Nanobody design against elongation factor P hydroxylase

Target, elongation factor P hydroxylase from Gammaproteobacteria: MTDAAHLERIFAEVFFSRWNTLLEGGGDEPVYLPATGHQPHHRIIYRDDYFASALHETAHWCIAGERRRQLVDFGYWYNPDGRDRDQQRAFEQVEVRPQALEWIFTSAAGRPFQLSADNLASSDPDNRGPSPTFAADVLTQVRRWCVEGGMPERGTLFARALAQWSGAGDPLDPARYGYPE

Starting nanobody, numbered sequentially along the chain: QVQLQESGGGLVQPGGSLRLSCAASGFTSGLYYDSWVRQAPGEGREWVSYILVGVNPTYYADSVKGRFTIARDNVKNTLYLLMDSLKSDDTAVYYCARTPISSRSRKNYDYLDVWGQGTQVTVSS

Structure prediction before any mutation:
Amino acid sequence: MTDAAHLERIFAEVFFSRWNTLLEGGGDEPVYLPATGHQPHHRIIYRDDYFASALHETAHWCIAGERRRQLVDFGYWYNPDGRDRDQQRAFEQVEVRPQALEWIFTSAAGRPFQLSADNLASSDPDNRGPSPTFAADVLTQVRRWCVEGGMPERGTLFARALAQWSGAGDPLDPARYGYPE
Amino acid sequence: QVQLQESGGGLVQPGGSLRLSCAASGFTSGLYYDSWVRQAPGEGREWVSYILVGVNPTYYADSVKGRFTIARDNVKNTLYLLMDSLKSDDTAVYYCARTPISSRSRKNYDYLDVWGQGTQVTVSS
Repeated sequence: MTDAAHLERIFAEVFFSRWNTLLEGGGDEPVYLPATGHQPHHRIIYRDDYFASALHETAHWCIAGERRRQLVDFGYWYNPDGRDRDQQRAFEQVEVRPQALEWIFTSAAGRPFQLSADNLASSDPDNRGPSPTFAADVLTQVRRWCVEGGMPERGTLFARALAQWSGAGDPLDPARYGYPE
Repeated sequence: QVQLQESGGGLVQPGGSLRLSCAASGFTSGLYYDSWVRQAPGEGREWVSYILVGVNPTYYADSVKGRFTIARDNVKNTLYLLMDSLKSDDTAVYYCARTPISSRSRKNYDYLDVWGQGTQVTVSS
């Protein structure tokens, strides 16, 4: 069983009974598909079998409210790549909480984390990667959850299940989070 | 590939009981549903009950809750439907189906179901 297949089983164990949702690989692009009459569960489809993509999409799902989870393609409502500076700032603002949670998941799985704010199609070479403000905001959000609590319930459940599977230790220990010098 | 074969259907009086079996040949990796689906003459298919194999939550249509029980023997790779308090409305061909969660269609993400041949259940006085 691949590492991505392990994530799919863990996700089902944590969420299926209460949230009727499954995590599935094999997508060309990430998509969320709400349940239908013939397919009676919600589907988070992540790209190929990429472990990081599975965690990224799960983090977005854990942040999404009930109303957002009734819509197809909810994760595509912002500009994907080739963003100008205003679009890049808007992208980064909505990504702080999901990527903070993805960092916690990634740490819980015993893996290194990388920010997902690349903008390589931008015509401005200085606007092709994550801003220093975004990096700082994500770390601040992680530490706030570790110290003050208030992490989304689904995020807490999944982080603990990942830590149990990996043996990596407490994912809410704030000492685990920082950038290399 | 996986093949499914139902058995245990037959004629029964109202209030009676039956046990359906679905023997699977072959292995399915990962998460999958095993389901019982019925179809009465001139009607559409009704998903009666299913179980997500690997995690084991079960689901029942409202029409059968409290009367039907889905169970699985993982060693024998066999799915069961225990039907109690049968009614004439339960008369149908009963199929077992297996739905692997791994998508095989990259265009529309439709699952590739495997179906048995069906077994007739007739509830008549």

All structures and effects below come from a structural model and are plausible predictions that no measurement has verified.

Round 1. L31Y+I101V sharply decreases predicted affinity relative to the starting design. Originally, binder L31 in CDR1 rests against target R9, while I101 in CDR3 lies against target L22 and E24. The mutations enlarge the first side chain and shorten the second, but the variant cannot be placed reliably, so its contacts are unknown. The starting design remains the running best.

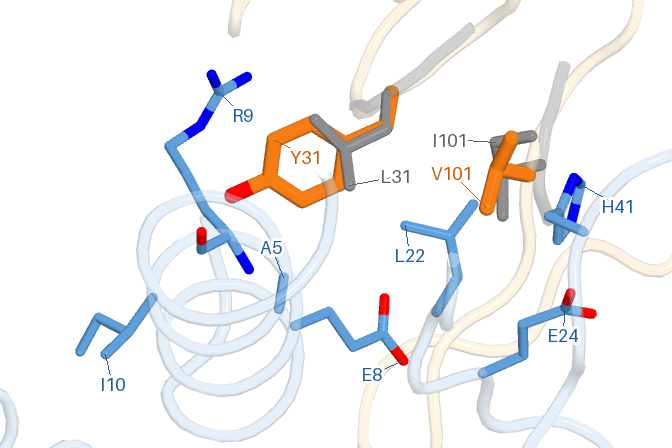
L31Y+I101V overlaid on the earlier pose near target R9, L22 and E24, with old side chains gray, new ones orange and target residues blue. These views use one predicted model apiece and draw its polar contacts as dashes; the text counts only contacts that most of the models share.

Round 2. With L31Y+D110N, computed binding goes down steeply. Alongside the tyrosine opposite target R9, this removes a negative charge from CDR3, where D110 only grazes target Q39. No dependable pose emerges to show which mutation matters, and both are dropped.

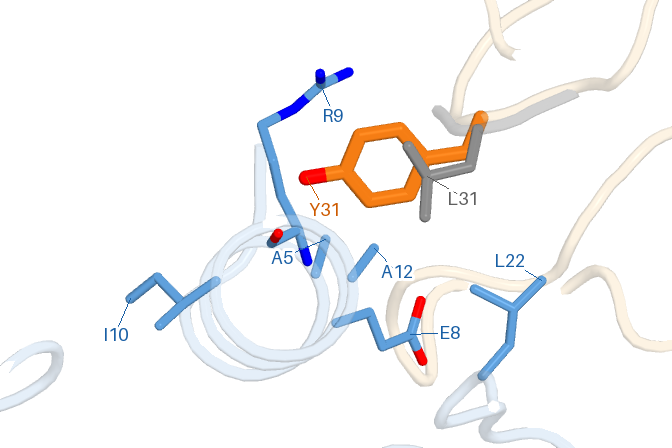
L31Y overlaid on the earlier pose near target E8, R9 and A12.

Round 3. The predicted effect of I101V+R104K is strongly negative. Both CDR3 mutations are conservative: valine trims one carbon from the side chain facing target L22 and E24, and lysine keeps the charge of R104, which has no stable target contact. The variant's placement is uncertain, the old contacts do not explain so large a loss, and the pair is discarded.

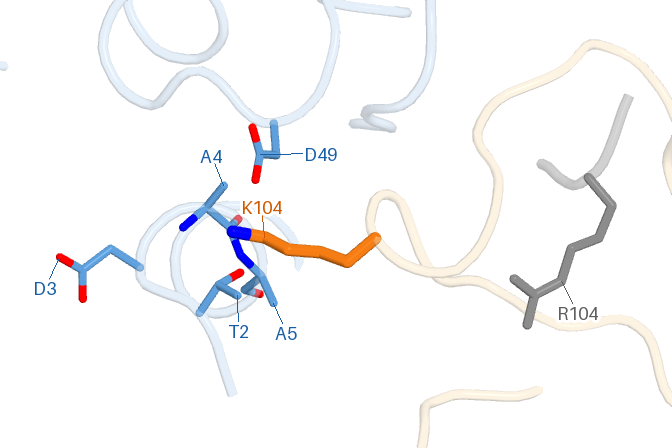
R104K overlaid on the earlier pose near target D3 and D49.

Round 4. L31Y+D34M+Y109K is expected to be a much weaker binder. Binder D34 in CDR1 has no lasting target contact, but Y109 in CDR3 lies against target G27, L33 and I45 and hydrogen-bonds to the target D28 backbone and, through its own backbone, to target R43. Lysine may be a poor substitute for that ring, though three mutations and an unresolved pose leave the cause open. The starting design stays.

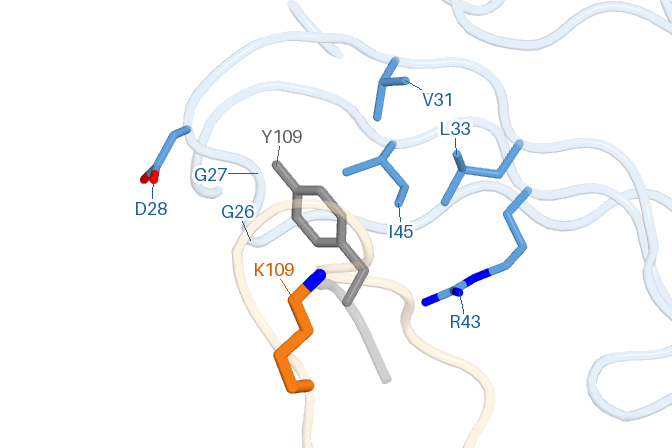
Y109K overlaid on the earlier pose near target G27, D28, L33 and I45.

Round 5. L31Y+Y33L+R104K is predicted to boost binding greatly and becomes the running best. Binder Y31 keeps the contact with target R9. Also in CDR1, L33 still meets target F16 but gives up the tyrosine's packing and hydrogen bond with target H41, while K104 brushes target G25 and G26. Framework W47 trades target H38 for P40 and a hydrogen bond to the G37 backbone. In CDR2, Y50 gains target F16 and V55 loses target A12. Y33L is the only mutation absent from the earlier combinations, so a smaller residue here may let the interface resettle, but it is never tested alone.

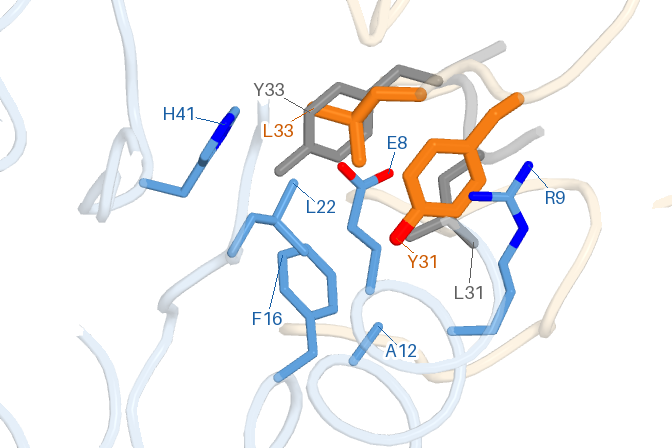
L31Y+Y33L with target R9, F16 and H41.

Round 6. I101V alone decreases predicted affinity and is not kept. Valine touches target L22 just as isoleucine does, but binder Y111 loses its hydrogen bond to target H41. The cost may therefore come from an adjustment elsewhere in CDR3 that is particular to this background.

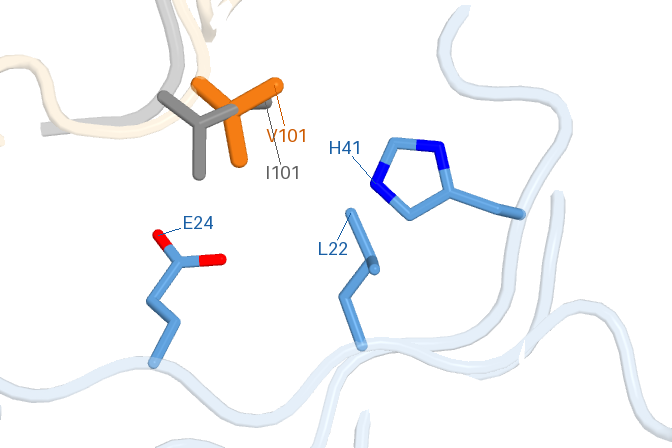
I101V with target L22, E24 and H41.

Round 7. Computed binding goes up with Y31W+D34M, and both are carried forward. Where binder Y31 touches only target R9, W31 spreads across E8, R9 and A12 on the target helix. The broad indole plausibly suits the small alanine and the aliphatic stems of its charged neighbours. Binder M34, like the aspartate, has no stable target contact, though an indirect contribution remains possible. Elsewhere, binder L33 gains target P40, binder S103 swaps a backbone hydrogen bond with target G26 for bonds to E24, and binder Y109 loses target V31 and L33.

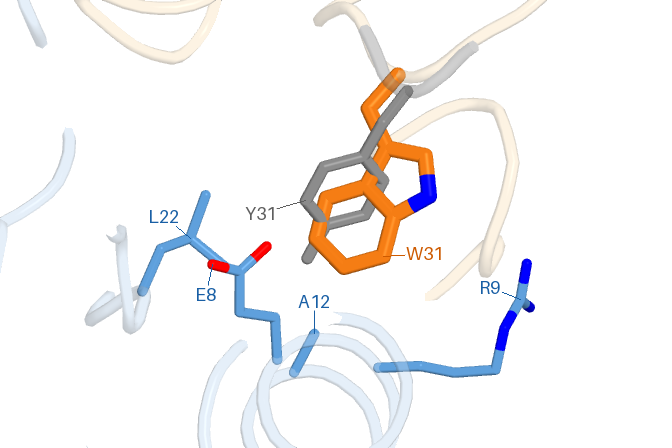
Y31W with target E8, R9 and A12.

Round 8. I101V, applied to the new running best, increases predicted affinity and is kept. Valine retains isoleucine's contacts with target L22 and H41, and its backbone now hydrogen-bonds to target Q39 and H41. The shorter side chain may let the main chain approach more closely here. The opposite result in round 6 suggests that this depends on the setting created by Y31W+D34M.

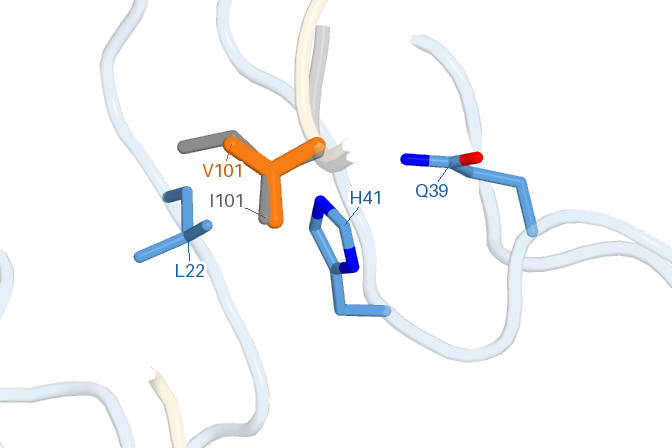
I101V with target L22, Q39 and H41.

Round 9. Y50L+S102D is predicted to diminish binding severely. Binder Y50 sits against target F16 and P40 and hydrogen-bonds to target N20 and the P40 backbone, while S102 in CDR3 touches target E24. Leucine lacks both ring and hydroxyl, and aspartate would put a negative charge beside a glutamate. Either could hurt, but there is no trustworthy pose to check, and neither is kept.

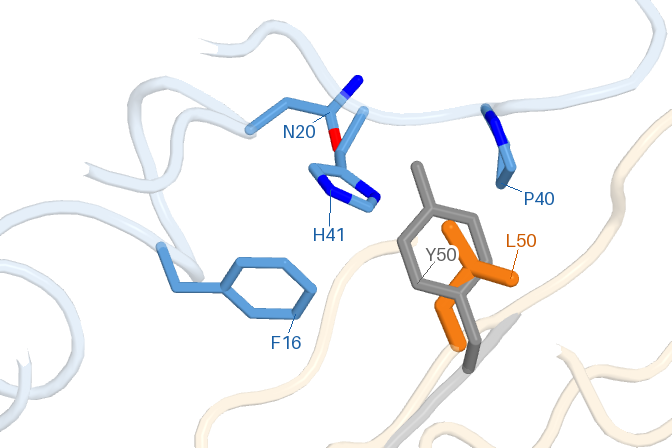
Y50L overlaid on the earlier pose near target F16, N20 and P40.

Round 10. For T58Y+S103N, the predicted effect is strongly negative. In the running best, the backbone of CDR2 residue T58 hydrogen-bonds to target S17, and S103 lightly touches target E24 and R43. In the variant the nanobody shifts, and neither new residue holds a target contact. The larger side chains may fit the earlier arrangement poorly, and the pair is dropped.

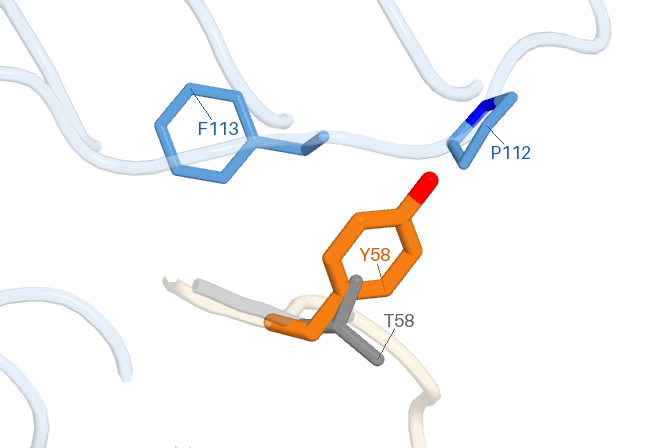
T58Y near target P112 and F113, with the old binder overlaid on the new pose.

Round 11. Predicted affinity decreases greatly with L52M+P57Y+Y59R. All three CDR2 positions make contacts beforehand: L52 with target F16 and L22, P57 with target F16, and Y59 with target N20. Exchanging a rigid proline and its neighbours for bulkier or more flexible residues may disturb the fit around F16. The variant has no reliable placement and is set aside.

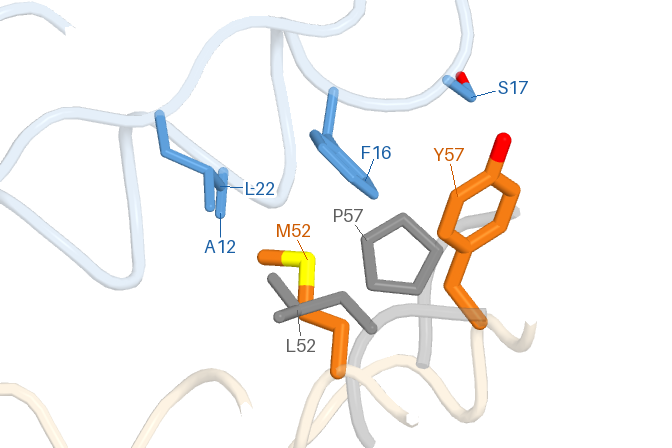
L52M+P57Y with target F16, S17 and L22.

Round 12. T58N+P100V+S103I is expected to be a far weaker binder. Of the original residues, T58 bonds to target S17 through its backbone, while P100 in CDR3 only skims target Q39, and S103 skims target E24 and R43. An altered loop shape or a hydrophobic residue beside charged ones could be responsible, but the new pose is unresolved. The running best is unchanged.

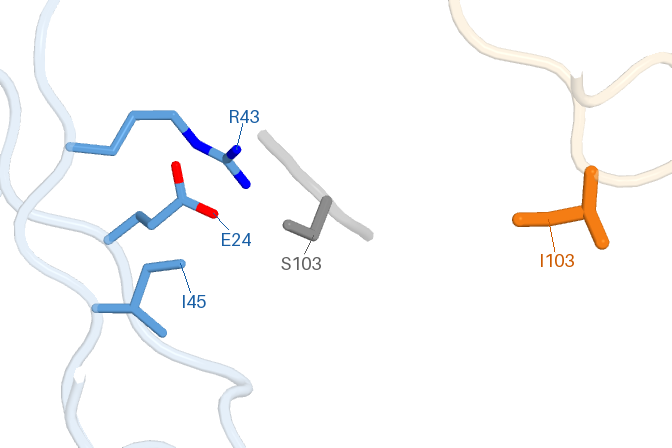
S103I overlaid on the earlier pose near target E24, R43 and I45.

Round 13. With M34D+N56G+S103P, computed binding goes down sharply. Binder positions 34 and 56 (CDR2) have no stable target contact before or after, but the nanobody moves, and P103 grazes target E8 instead of E24 and R43. Binder K107 gains a salt bridge to target D28, and Y109 meets target I45. Meanwhile binder W31, L33 and W47 lose their contacts with target A12, P40 and G37, respectively. These losses may outweigh the gains, and all three mutations are discarded.

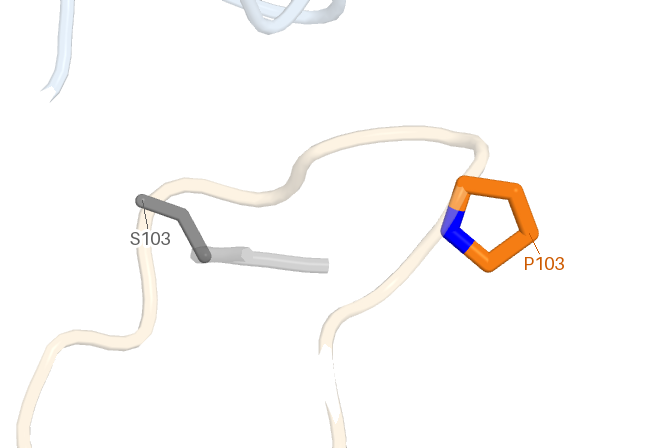
S103P with the old binder overlaid on the new pose and no target residue close enough to draw.

Round 14. Y50W+T58H+R106Y is predicted to diminish binding greatly. Tryptophan keeps binder position 50 aromatic but adds bulk beside target F16 and P40 and removes the hydroxyl that probably bonds to N20 and the P40 backbone. The other mutations alter T58, the partner of target S17, and CDR3 residue R106, which by now only brushes target Q39. Without a dependable pose the cause stays uncertain, and none is kept.

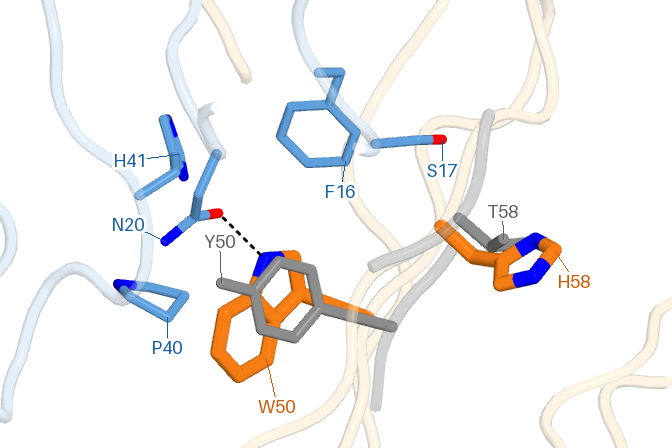
Y50W+T58H with target F16, S17, N20 and P40.

Round 15. P57W+V101Y+S102Y has a large negative predicted effect. Three compact binder residues become bulky aromatics: P57 against target F16, V101 against target L22 and H41, and S102 against target E24. Crowding is a reasonable inference and could also break the backbone hydrogen bonds of V101, though the variant cannot be positioned with confidence. It is dropped.

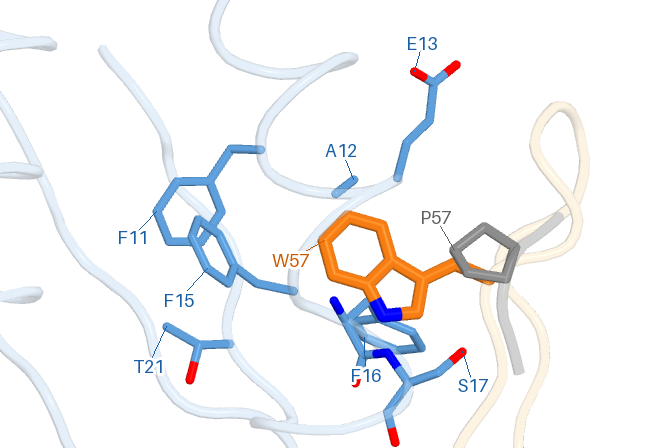
P57W overlaid on the earlier pose near target E13, F16 and S17.

Round 16. P100T alone sharply decreases predicted affinity and is not kept. Binder P100 hardly reaches target Q39, so direct contact does not explain why the variant loses a reliable pose. Proline restricts the backbone and may hold neighbouring V101 in position, an inference also consistent with round 12.

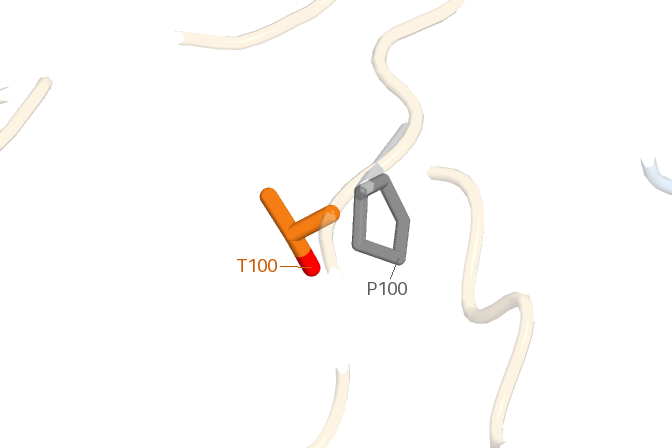
P100T overlaid on the earlier pose, with no target residue close enough to draw.

The best design overall comes from round 8 and carries L31W+Y33L+D34M+I101V+R104K. It has a confidently modelled interface and is expected to be a much stronger binder than the start.

Final nanobody: QVQLQESGGGLVQPGGSLRLSCAASGFTSGWYLMSWVRQAPGEGREWVSYILVGVNPTYYADSVKGRFTIARDNVKNTLYLLMDSLKSDDTAVYYCARTPVSSKSRKNYDYLDVWGQGTQVTVSS

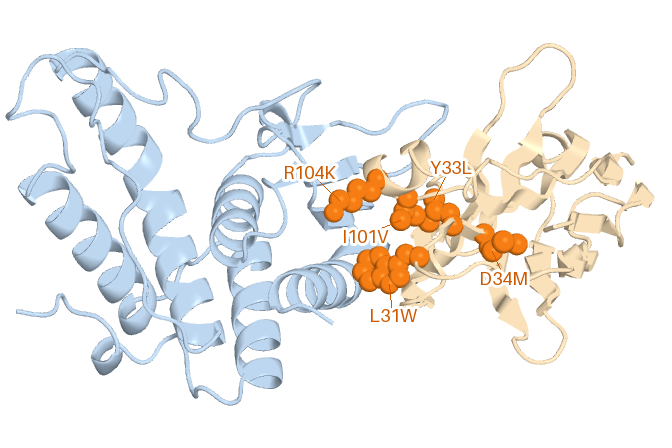
The final complex, with the target pale blue, the binder pale orange and side chains that differ from the start shown as orange spheres.

Against this target, the predictions favor hydrophobic cover of target F16, L22 and P40, supplied by binder L33, W47, Y50, L52, P57 and V101. Along the target helix, they favor a broad aromatic at binder position 31 over target E8, R9 and A12, with compact V55 beside target A12 and E13. Tyrosine appears to suit position 50 by combining packing with hydrogen bonds. Further bonds run from binder W47 to the target G37 backbone, and from the backbones of binder G54, T58 and V101 to target R9, S17 and the Q39/H41 pair, respectively. In CDR3, the preferred pattern is proline at 100, valine at 101 once W31 and M34 are present, and small, neutral serines at 102 and 103.

The predictions argue most directly against replacing binder P100. On the weaker evidence of combined mutations, they also disfavor replacing Y50, adding bulk at binder positions 57, 58, 101 or 102, and placing an acidic side chain beside target E24.